The target is a response regulator transcription factor from Chloroflexota, and the sequence here may cover just one domain of it. Its binding site spans several helices, a short stretch of strand and the loops between them, mixing nonpolar and charged side chains with exposed backbone.

Target sequence: MEIRLLFATPDPESLDLLHSLLASALELTPLQITPAHAGTRGQLMKRVKERCDDVVVLDWNMAQAGTPALIQELLTENMELRIVCLLPYHYRQYRTQVWQAGACSSIPKEHMEQEWFSSILCVMHRAMQREARIRAHYTGAPSPKSDEPLCCAPPSTTEPAT

The starting binder, an 88-residue minibinder: EEVSLEITDDSITIKDGDETIVLEKDKDDPNIYKMTTPDGITAQARRKAKGGLRIQVKDADGNPLLHLAFDLPDENSSDKLPSFIFIN

Predicted complex (target, then binder):
Amino acid sequence: MEIRLLFATPDPESLDLLHSLLASALELTPLQITPAHAGTRGQLMKRVKERCDDVVVLDWNMAQAGTPALIQELLTENMELRIVCLLPYHYRQYRTQVWQAGACSSIPKEHMEQEWFSSILCVMHRAMQREARIRAHYTGAPSPKSDEPLCCAPPSTTEPAT
Amino acid sequence: EEVSLEITDDSITIKDGDETIVLEKDKDDPNIYKMTTPDGITAQARRKAKGGLRIQVKDADGNPLLHLAFDLPDENSSDKLPSFIFIN
Repeated sequence: MEIRLLFATPDPESLDLLHSLLASALELTPLQITPAHAGTRGQLMKRVKERCDDVVVLDWNMAQAGTPALIQELLTENMELRIVCLLPYHYRQYRTQVWQAGACSSIPKEHMEQEWFSSILCVMHRAMQREARIRAHYTGAPSPKSDEPLCCAPPSTTEPAT
Repeated sequence: EEVSLEITDDSITIKDGDETIVLEKDKDDPNIYKMTTPDGITAQARRKAKGGLRIQVKDADGNPLLHLAFDLPDENSSDKLPSFIFIN
């Protein structure tokens, strides 16, 4: 199953890091990932309205303190969208607001690591497979088999998301 | 692994193997269902009248444990989710 992954960031350094992390994650766990980029809120919203992507890695810098409202707006356009928020450490007080707005996860930008990124992709891949089976069961469409290779092992929980 | 959802007006029950989580309707928004366990597992669900459901569950450290998001098309009846969804 292919994952259409959108990097929503205005920051070229963050974009380069995300591409590097993706390349490293794919060496360990061969997923079919189609990456794309949105550097502005306008580009992001257009892609969301057109349902171009399955998962968005949303940089805080796209909307700063307006990030929880932006998440709500994106999910109003596409409730199936999965949003992972990059949240600078000194704005960590927004973690609860971002979660309540509908983000699946958030991480400090300063703590992005290959293993965490790979684990998030595996969780999203499994979620998409489950949804495809639910959809097939209730609509009569062909069901993807659960005997396809699973992505990587679950992440280590030894330390903290905060 | 087997996951099941039981959906009522007042609650959404998630069973994942031997584990069971019950989300209760929010006082302020009737489309939101929430729970937090004493050990810090946090869950939130959002419903749409026309068969949409979004569920997020995380552990105390913020790691996602379960995520489901789907719109089921209207069956031959009106615009409601089934009261029970089984996931193989």

Nothing here is measured at the bench; all structures and effects on binding are computed. Each design mutates the binder's parent sequence, meaning the best one so far, and only a design that outranks its parent is carried forward.

What does p.Val57Gly do in strand 6? It is predicted to diminish binding greatly. Val57 only grazes target Trp99, yet with glycine the binder cannot be placed with confidence. Valine favors strands and glycine loosens them, so the damage may be to the binder's own fold.

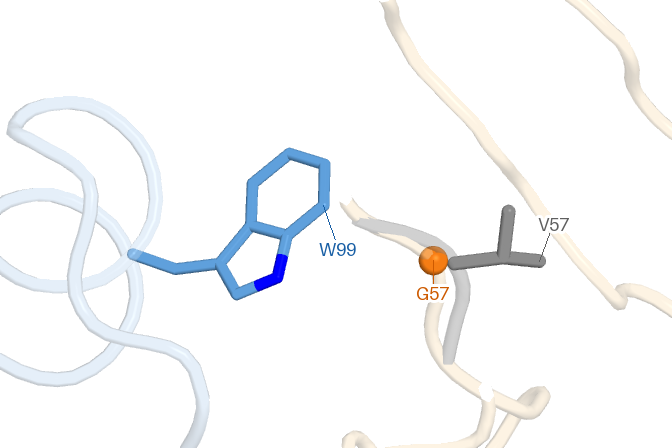
The p.Val57Gly site, with the old residue in gray, the new one in orange and target Trp99 in blue. The close-ups each come from a single predicted structure, whose polar contacts are dashed; the description keeps to bonds found in a majority of the models.

How do p.Val3Gln, p.Arg54Tyr and p.Phe70Tyr fare together? The design ranks far lower, with no reliable pose. In the parent, Val3 brushes target Arg130 and Phe70 rests on target Ile134. Arg54 lies against target Leu75 and hydrogen-bonds to the backbone of target Met79, Leu81 and Gly102. Tyrosine cannot reproduce arginine's fan of hydrogen-bond donors, a plausible cost, although the three mutations are not separated.

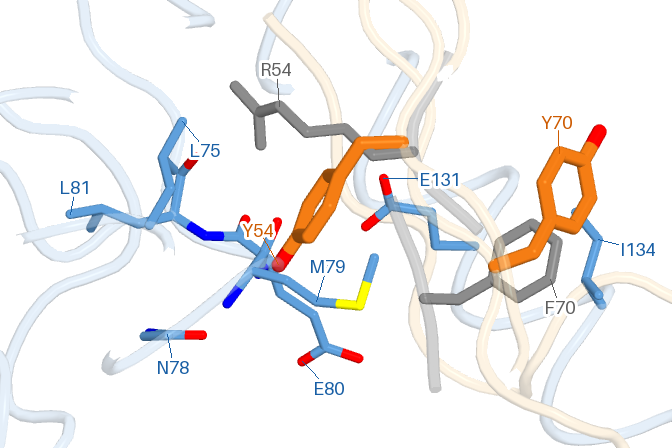
The mutations p.Arg54Tyr and p.Phe70Tyr, laid onto the parent's pose near target Leu75, Met79, Leu81 and Ile134.

What about p.Leu53Lys in strand 6? Predicted binding is much weaker. Leu53 has only a glancing contact with target Met79, and the lysine design finds no convincing placement. That contact explains little; a charge may disturb the binder's own nonpolar packing.

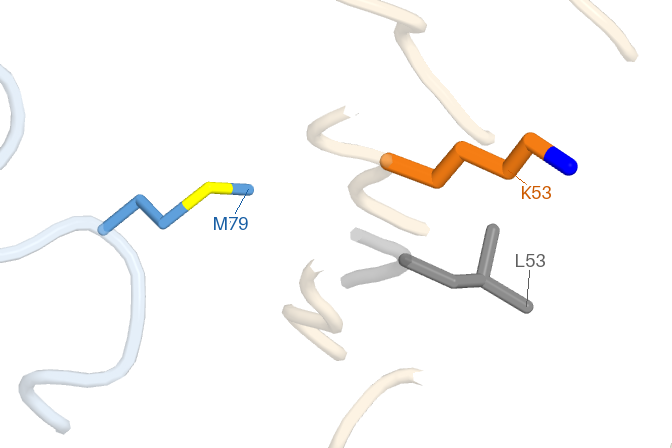
The p.Leu53Lys site beside target Met79.

What happens with p.Ala69Leu in strand 7? It comes out far behind in the prediction. Ala69 sits against target Glu80 while its backbone hydrogen-bonds to target Glu131. With leucine the docking becomes uncertain, perhaps because so close an approach leaves little room.

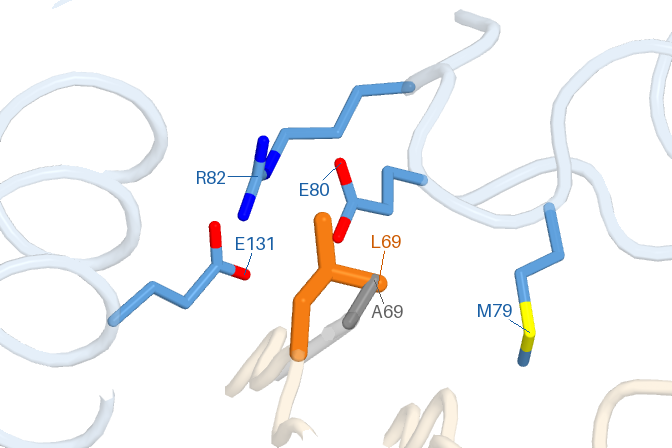
The mutation p.Ala69Leu, laid onto the parent's pose among target Met79, Glu80, Arg82 and Glu131.

Where does the loop mutation p.Asn63Phe lead? It is predicted to boost binding. Asn63 has no lasting contact, whereas phenylalanine settles against Ser119, Ile120 and Val123 on a target helix. The ring probably covers a largely nonpolar patch that suits an amide poorly. This design becomes the parent sequence.

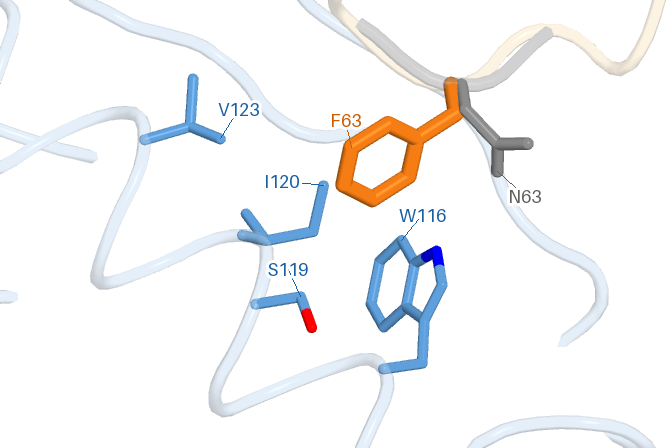
The mutation p.Asn63Phe near target Trp116, Ser119, Ile120 and Val123, with the old binder laid onto the new pose.

What comes of combining p.Thr42Lys, p.Gln56Asn and p.Pro73Ser? The design ranks higher. In strand 5, Lys42 leans on target Trp99 as threonine did, and lysine's long, positively charged side chain generally suits an aromatic face. In strand 6, Gln56 touches target Trp99 and Gly102 and hydrogen-bonds to the backbone of target Trp99 and Ala103; the shorter Asn56 lies against target Trp99 and Cys104. Loop residue Ser73 gives up proline's contact with target Thr139, while binder His67 gains target Ala127. No single mutation can take the credit, and all three enter the parent sequence.

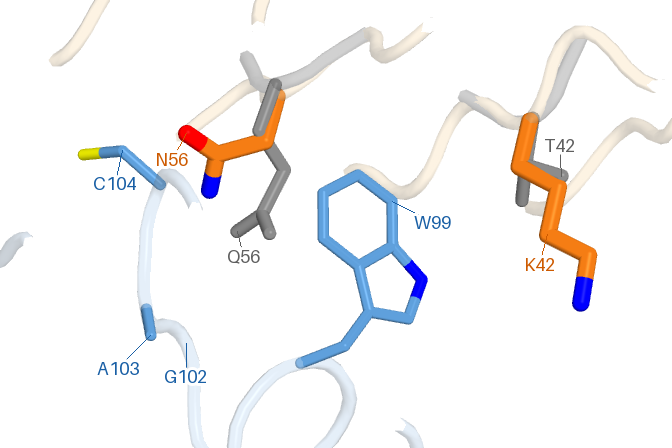
The mutations p.Gln56Asn and p.Thr42Lys with target Trp99, Gly102, Ala103 and Cys104.

How does the pair p.His67Thr and p.Asn88Tyr compare? This design is predicted to bind more weakly. In strand 7, Thr67 keeps histidine's contacts with target Arg82 and Cys104 and adds a backbone hydrogen bond to target Glu131, but misses target Ala127. At the binder's end, Tyr88 loses the backbone hydrogen bond to target Arg133. The pose shifts: binder Asp16 gains a salt bridge to target Arg130, while binder Lys48, Leu68 and Ala69 lose contacts. The gains apparently do not repay the losses.

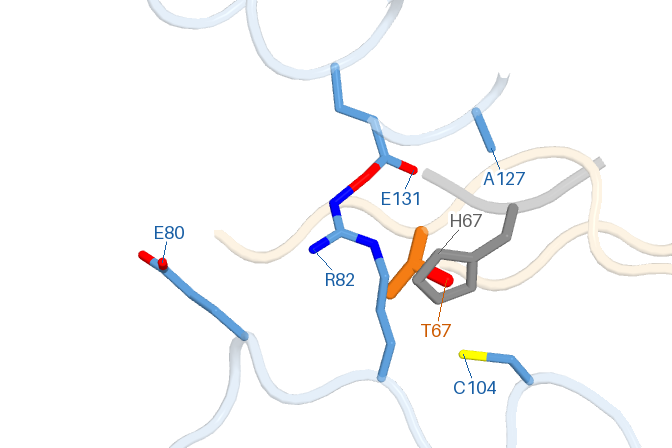
The p.His67Thr site among target Glu80, Arg82, Cys104, Ala127 and Glu131.

What is the effect of p.Pro64Val with p.Phe86Trp? The design is predicted to bind more tightly. In its loop, Pro64 meets target Ser105 and Ile120; valine meets target Cys104, Ile120 and Val123, a more uniformly nonpolar setting. Binder His67 also reaches target Met124. In strand 8, Trp86 just skims target Tyr138, where phenylalanine has no persistent contact. The contacts suggest a better hydrophobic fit at position 64, but neither mutation is tested alone. Both join the parent sequence.

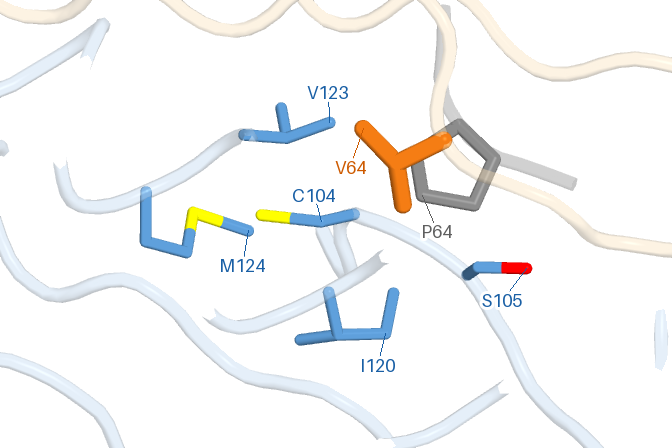
The p.Pro64Val site with target Cys104, Ser105, Ile120, Val123 and Met124.

What if strand 7 takes p.Leu66Val and p.Asp71Leu? The design ranks far lower. Leu66 is only marginally in touch with target Arg130, and the backbone of Asp71 hydrogen-bonds to target Glu80. With both replaced, no trustworthy pose remains to show which matters.

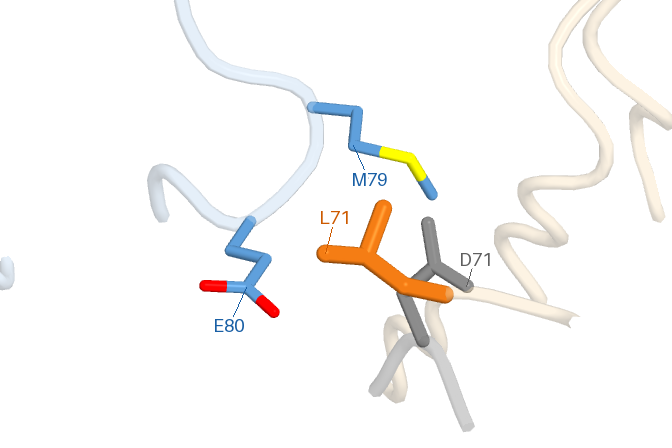
The p.Asp71Leu site of the double mutant, beside target Met79 and Glu80.

How about p.Asn56Val, p.Lys58Trp and p.Gly62Thr? Together they are predicted to diminish binding sharply, leaving the binder's position unresolved. In the current parent, Asn56 hydrogen-bonds to the backbone of target Gly102, Lys58 rests on target Trp99, and the backbone of loop residue Gly62 bonds to target Ser105. Valine lacks the amide, tryptophan adds bulk and threonine restricts the loop; any of these could contribute.

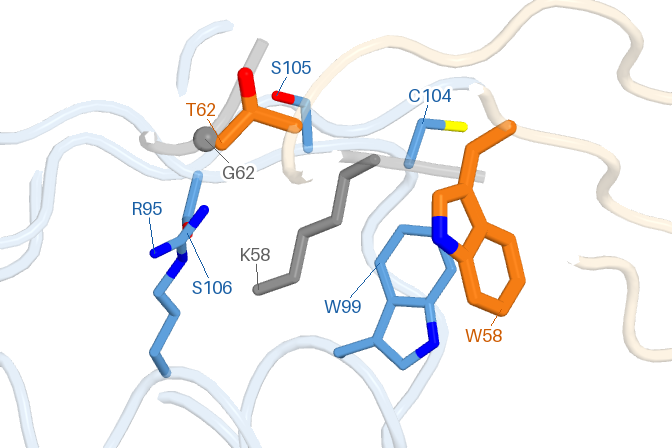
The mutations p.Gly62Thr and p.Lys58Trp near target Arg95, Trp99 and Ser105.

And p.Asp71Leu on its own? It comes out far behind in the prediction. Leucine lies against target Met79 and Glu80, but the backbone hydrogen bond to that glutamate disappears. Although the starting design puts binder Asp71 near the like charge of target Glu80, a nonpolar replacement does not help, possibly because it disturbs the backbone alignment. This mutation could suffice to explain the earlier double mutant.

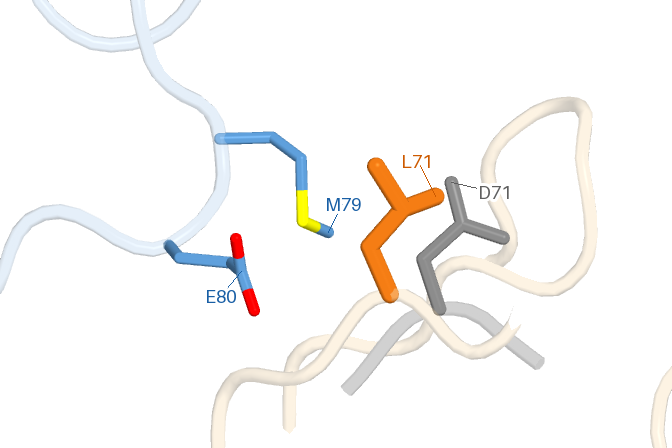
The single mutation p.Asp71Leu beside target Met79 and Glu80.

What follows from p.Gln44Val, p.Asn56Phe and p.Gly62Ser? Much weaker binding is predicted. Gln44, in strand 5, hydrogen-bonds to the backbone of target Trp99 and Gln100, while valine makes no steady contact. Phe56 touches target Gly102 and Cys104 without asparagine's hydrogen bond, and Ser62 loses the bond to target Ser105, merely grazing target Val123. The binder shifts, gaining contacts through Val3, Leu5 and Asp16 as its Lys42 and Lys58 leave target Trp99. The lost hydrogen bonds may be what holds this side in register.

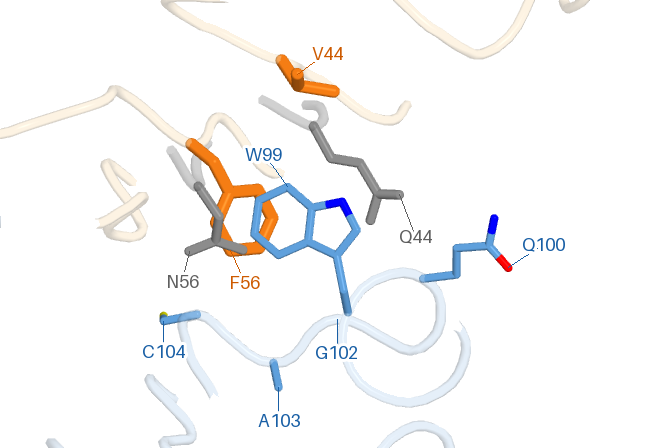
The mutations p.Asn56Phe and p.Gln44Val with target Trp99, Gln100, Gly102 and Cys104.

Where does p.Leu68Ala, in strand 7, rank? Far lower than the parent sequence. Leu68 lies along target Arg130, and the alanine design has no dependable pose. Arginine's stem offers nonpolar surface that a methyl group is probably too short to cover.

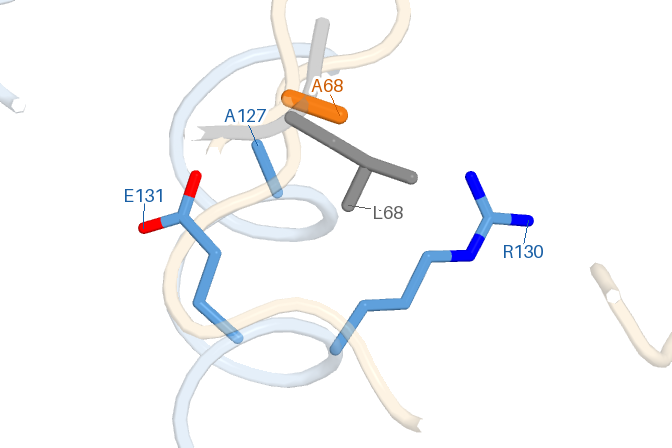
The mutation p.Leu68Ala, laid onto the parent's pose by target Ala127, Arg130 and Glu131.

What do p.Ala43Leu and p.Gly62Tyr bring? They are predicted to diminish binding greatly, and no clear complex emerges. Ala43, in strand 5, lightly touches target Trp99, and Gly62 makes the backbone bond to target Ser105. Both mutations add bulk, so crowding or a changed loop shape is plausible.

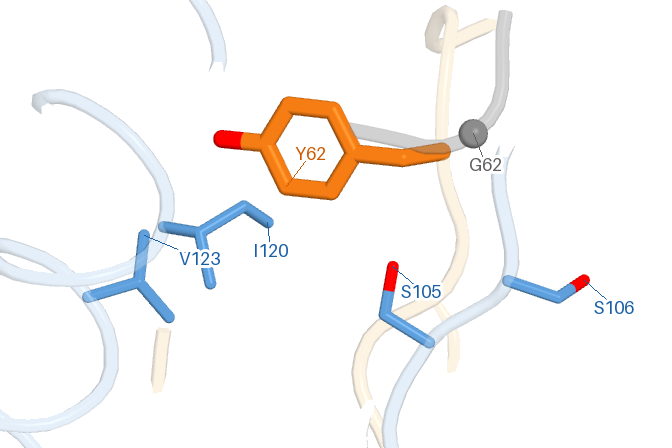
The p.Gly62Tyr site near target Ser105, Ser106, Ile120 and Val123.

How does a design with p.Lys58Ala and p.Leu72Phe do? It falls far behind in the prediction. Ala58 still touches target Trp99, though with less side chain to offer than lysine. Loop residue Phe72 keeps leucine's contacts with target Ile134 and Tyr138 but loses target Thr139. Binder Val64 trades target Ile120 for Ser105, and binder His67 and Leu68 lose target Ala127 and Arg130 respectively, suggesting a cost spread across the interface.

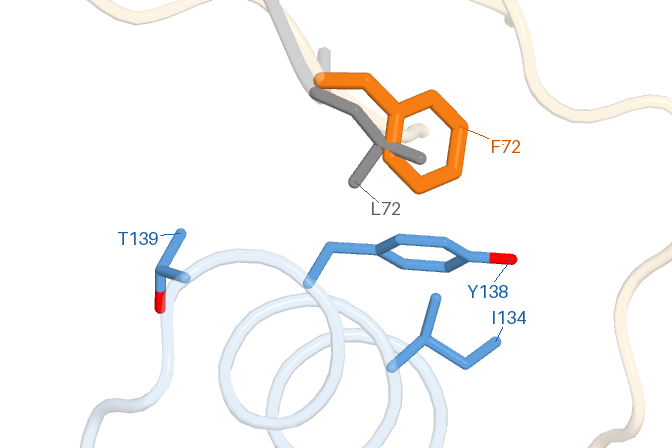
The p.Leu72Phe site with target Ile134, Tyr138 and Thr139.

What should we expect of p.Val3Tyr, p.Lys58Arg and p.Asn88Trp? The design ranks far lower and cannot be docked reliably. In the parent, these positions respectively skim target Arg130, rest on target Trp99 and bond through the backbone to target Arg133. All three side chains grow, but the contacts do not identify a cause.

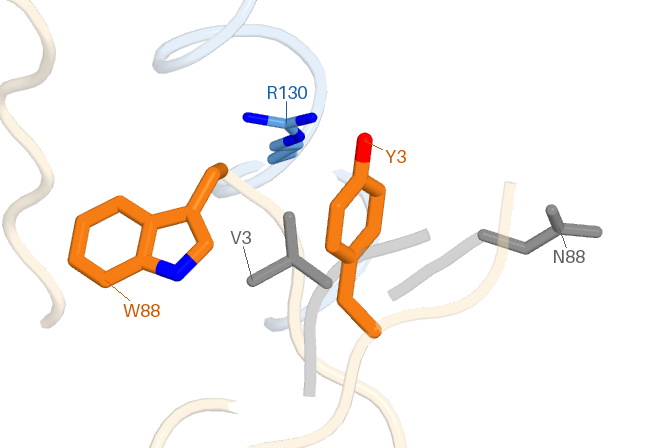
The mutations p.Asn88Trp and p.Val3Tyr, laid onto the parent's pose with target Arg130.

What changes with p.Ala43Gly and p.Ile87Thr? The design is predicted to bind far more weakly. Position 43 grazes target Trp99 either way. In strand 8, Ile87 nestles against target Arg130 and Ile134, whereas the smaller, polar threonine holds no contact. The binder moves, bringing its Val3 and Leu5 onto the target as its Lys42, Val64 and His67 lose contacts. Lost nonpolar packing and a looser strand 5 are both possible causes.

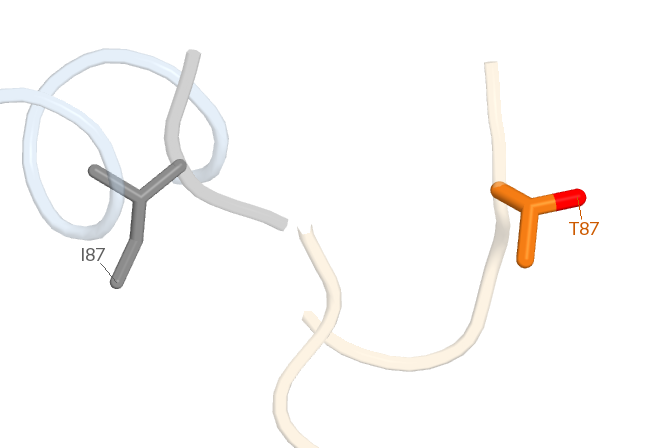
The p.Ile87Thr site, with the old binder laid onto the new pose and no target residue near enough to draw.

How do p.Lys42Val, p.Asn56Arg and p.His67Asn turn out? They come out far behind in the prediction, with no settled pose. In the parent, Lys42 and Asn56 both meet target Trp99, and His67 fits among target Arg82, Cys104, Met124 and Ala127. Arginine may be too long at position 56, and the other replacements too short, but their effects cannot be told apart.

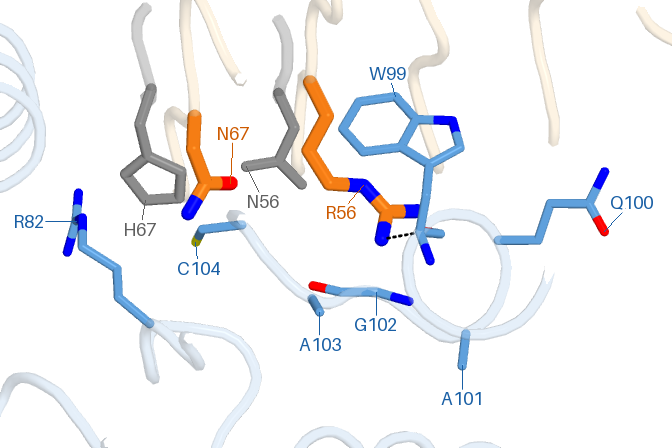
The mutations p.His67Asn and p.Asn56Arg near target Arg82, Trp99, Gly102 and Cys104.

The best design overall carries p.Thr42Lys, p.Gln56Asn, p.Asn63Phe, p.Pro64Val, p.Pro73Ser and p.Phe86Trp. It ranks far higher than the start, and its interface is predicted with confidence.

Its sequence: EEVSLEITDDSITIKDGDETIVLEKDKDDPNIYKMTTPDGIKAQARRKAKGGLRINVKDADGFVLLHLAFDLSDENSSDKLPSFIWIN

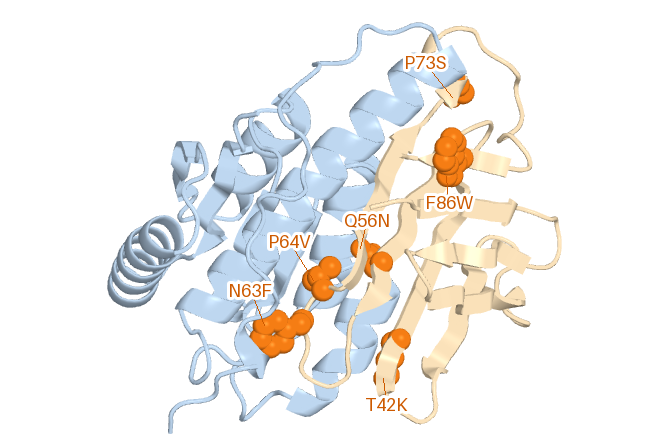
The whole final complex, with the target pale blue, the binder pale orange and side chains that differ from the start as orange spheres.

What, then, does this target want from a binder? The predictions favor nonpolar side chains at binder positions 63 and 64, covering target Cys104, Trp116, Ser119, Ile120 and Val123; phenylalanine at 63 is the one gain shown in isolation. They favor keeping hydrogen-bond donors at binder Gln44, Arg54 and Asn56 to meet exposed target backbone, with lysines at 42 and 58 against target Trp99 and histidine at 67 between target Arg82 and Met124, though this evidence comes from combined mutations. Along the target helix from Arg130 to Thr139, the favored design presents nonpolar Leu68, Phe70, Leu72, Ile85 and Ile87.

The predictions also favor leaving binder Gly62, Ala69, Asp71 and Asn88 alone, since their backbones hydrogen-bond to the target and every design that replaces one ranks lower. In particular, they argue against leucine at 69 or 71 and against trimming Leu68. They also disfavor glycine at 57 and lysine at 53, strand positions that scarcely meet the target but probably support the residues that do.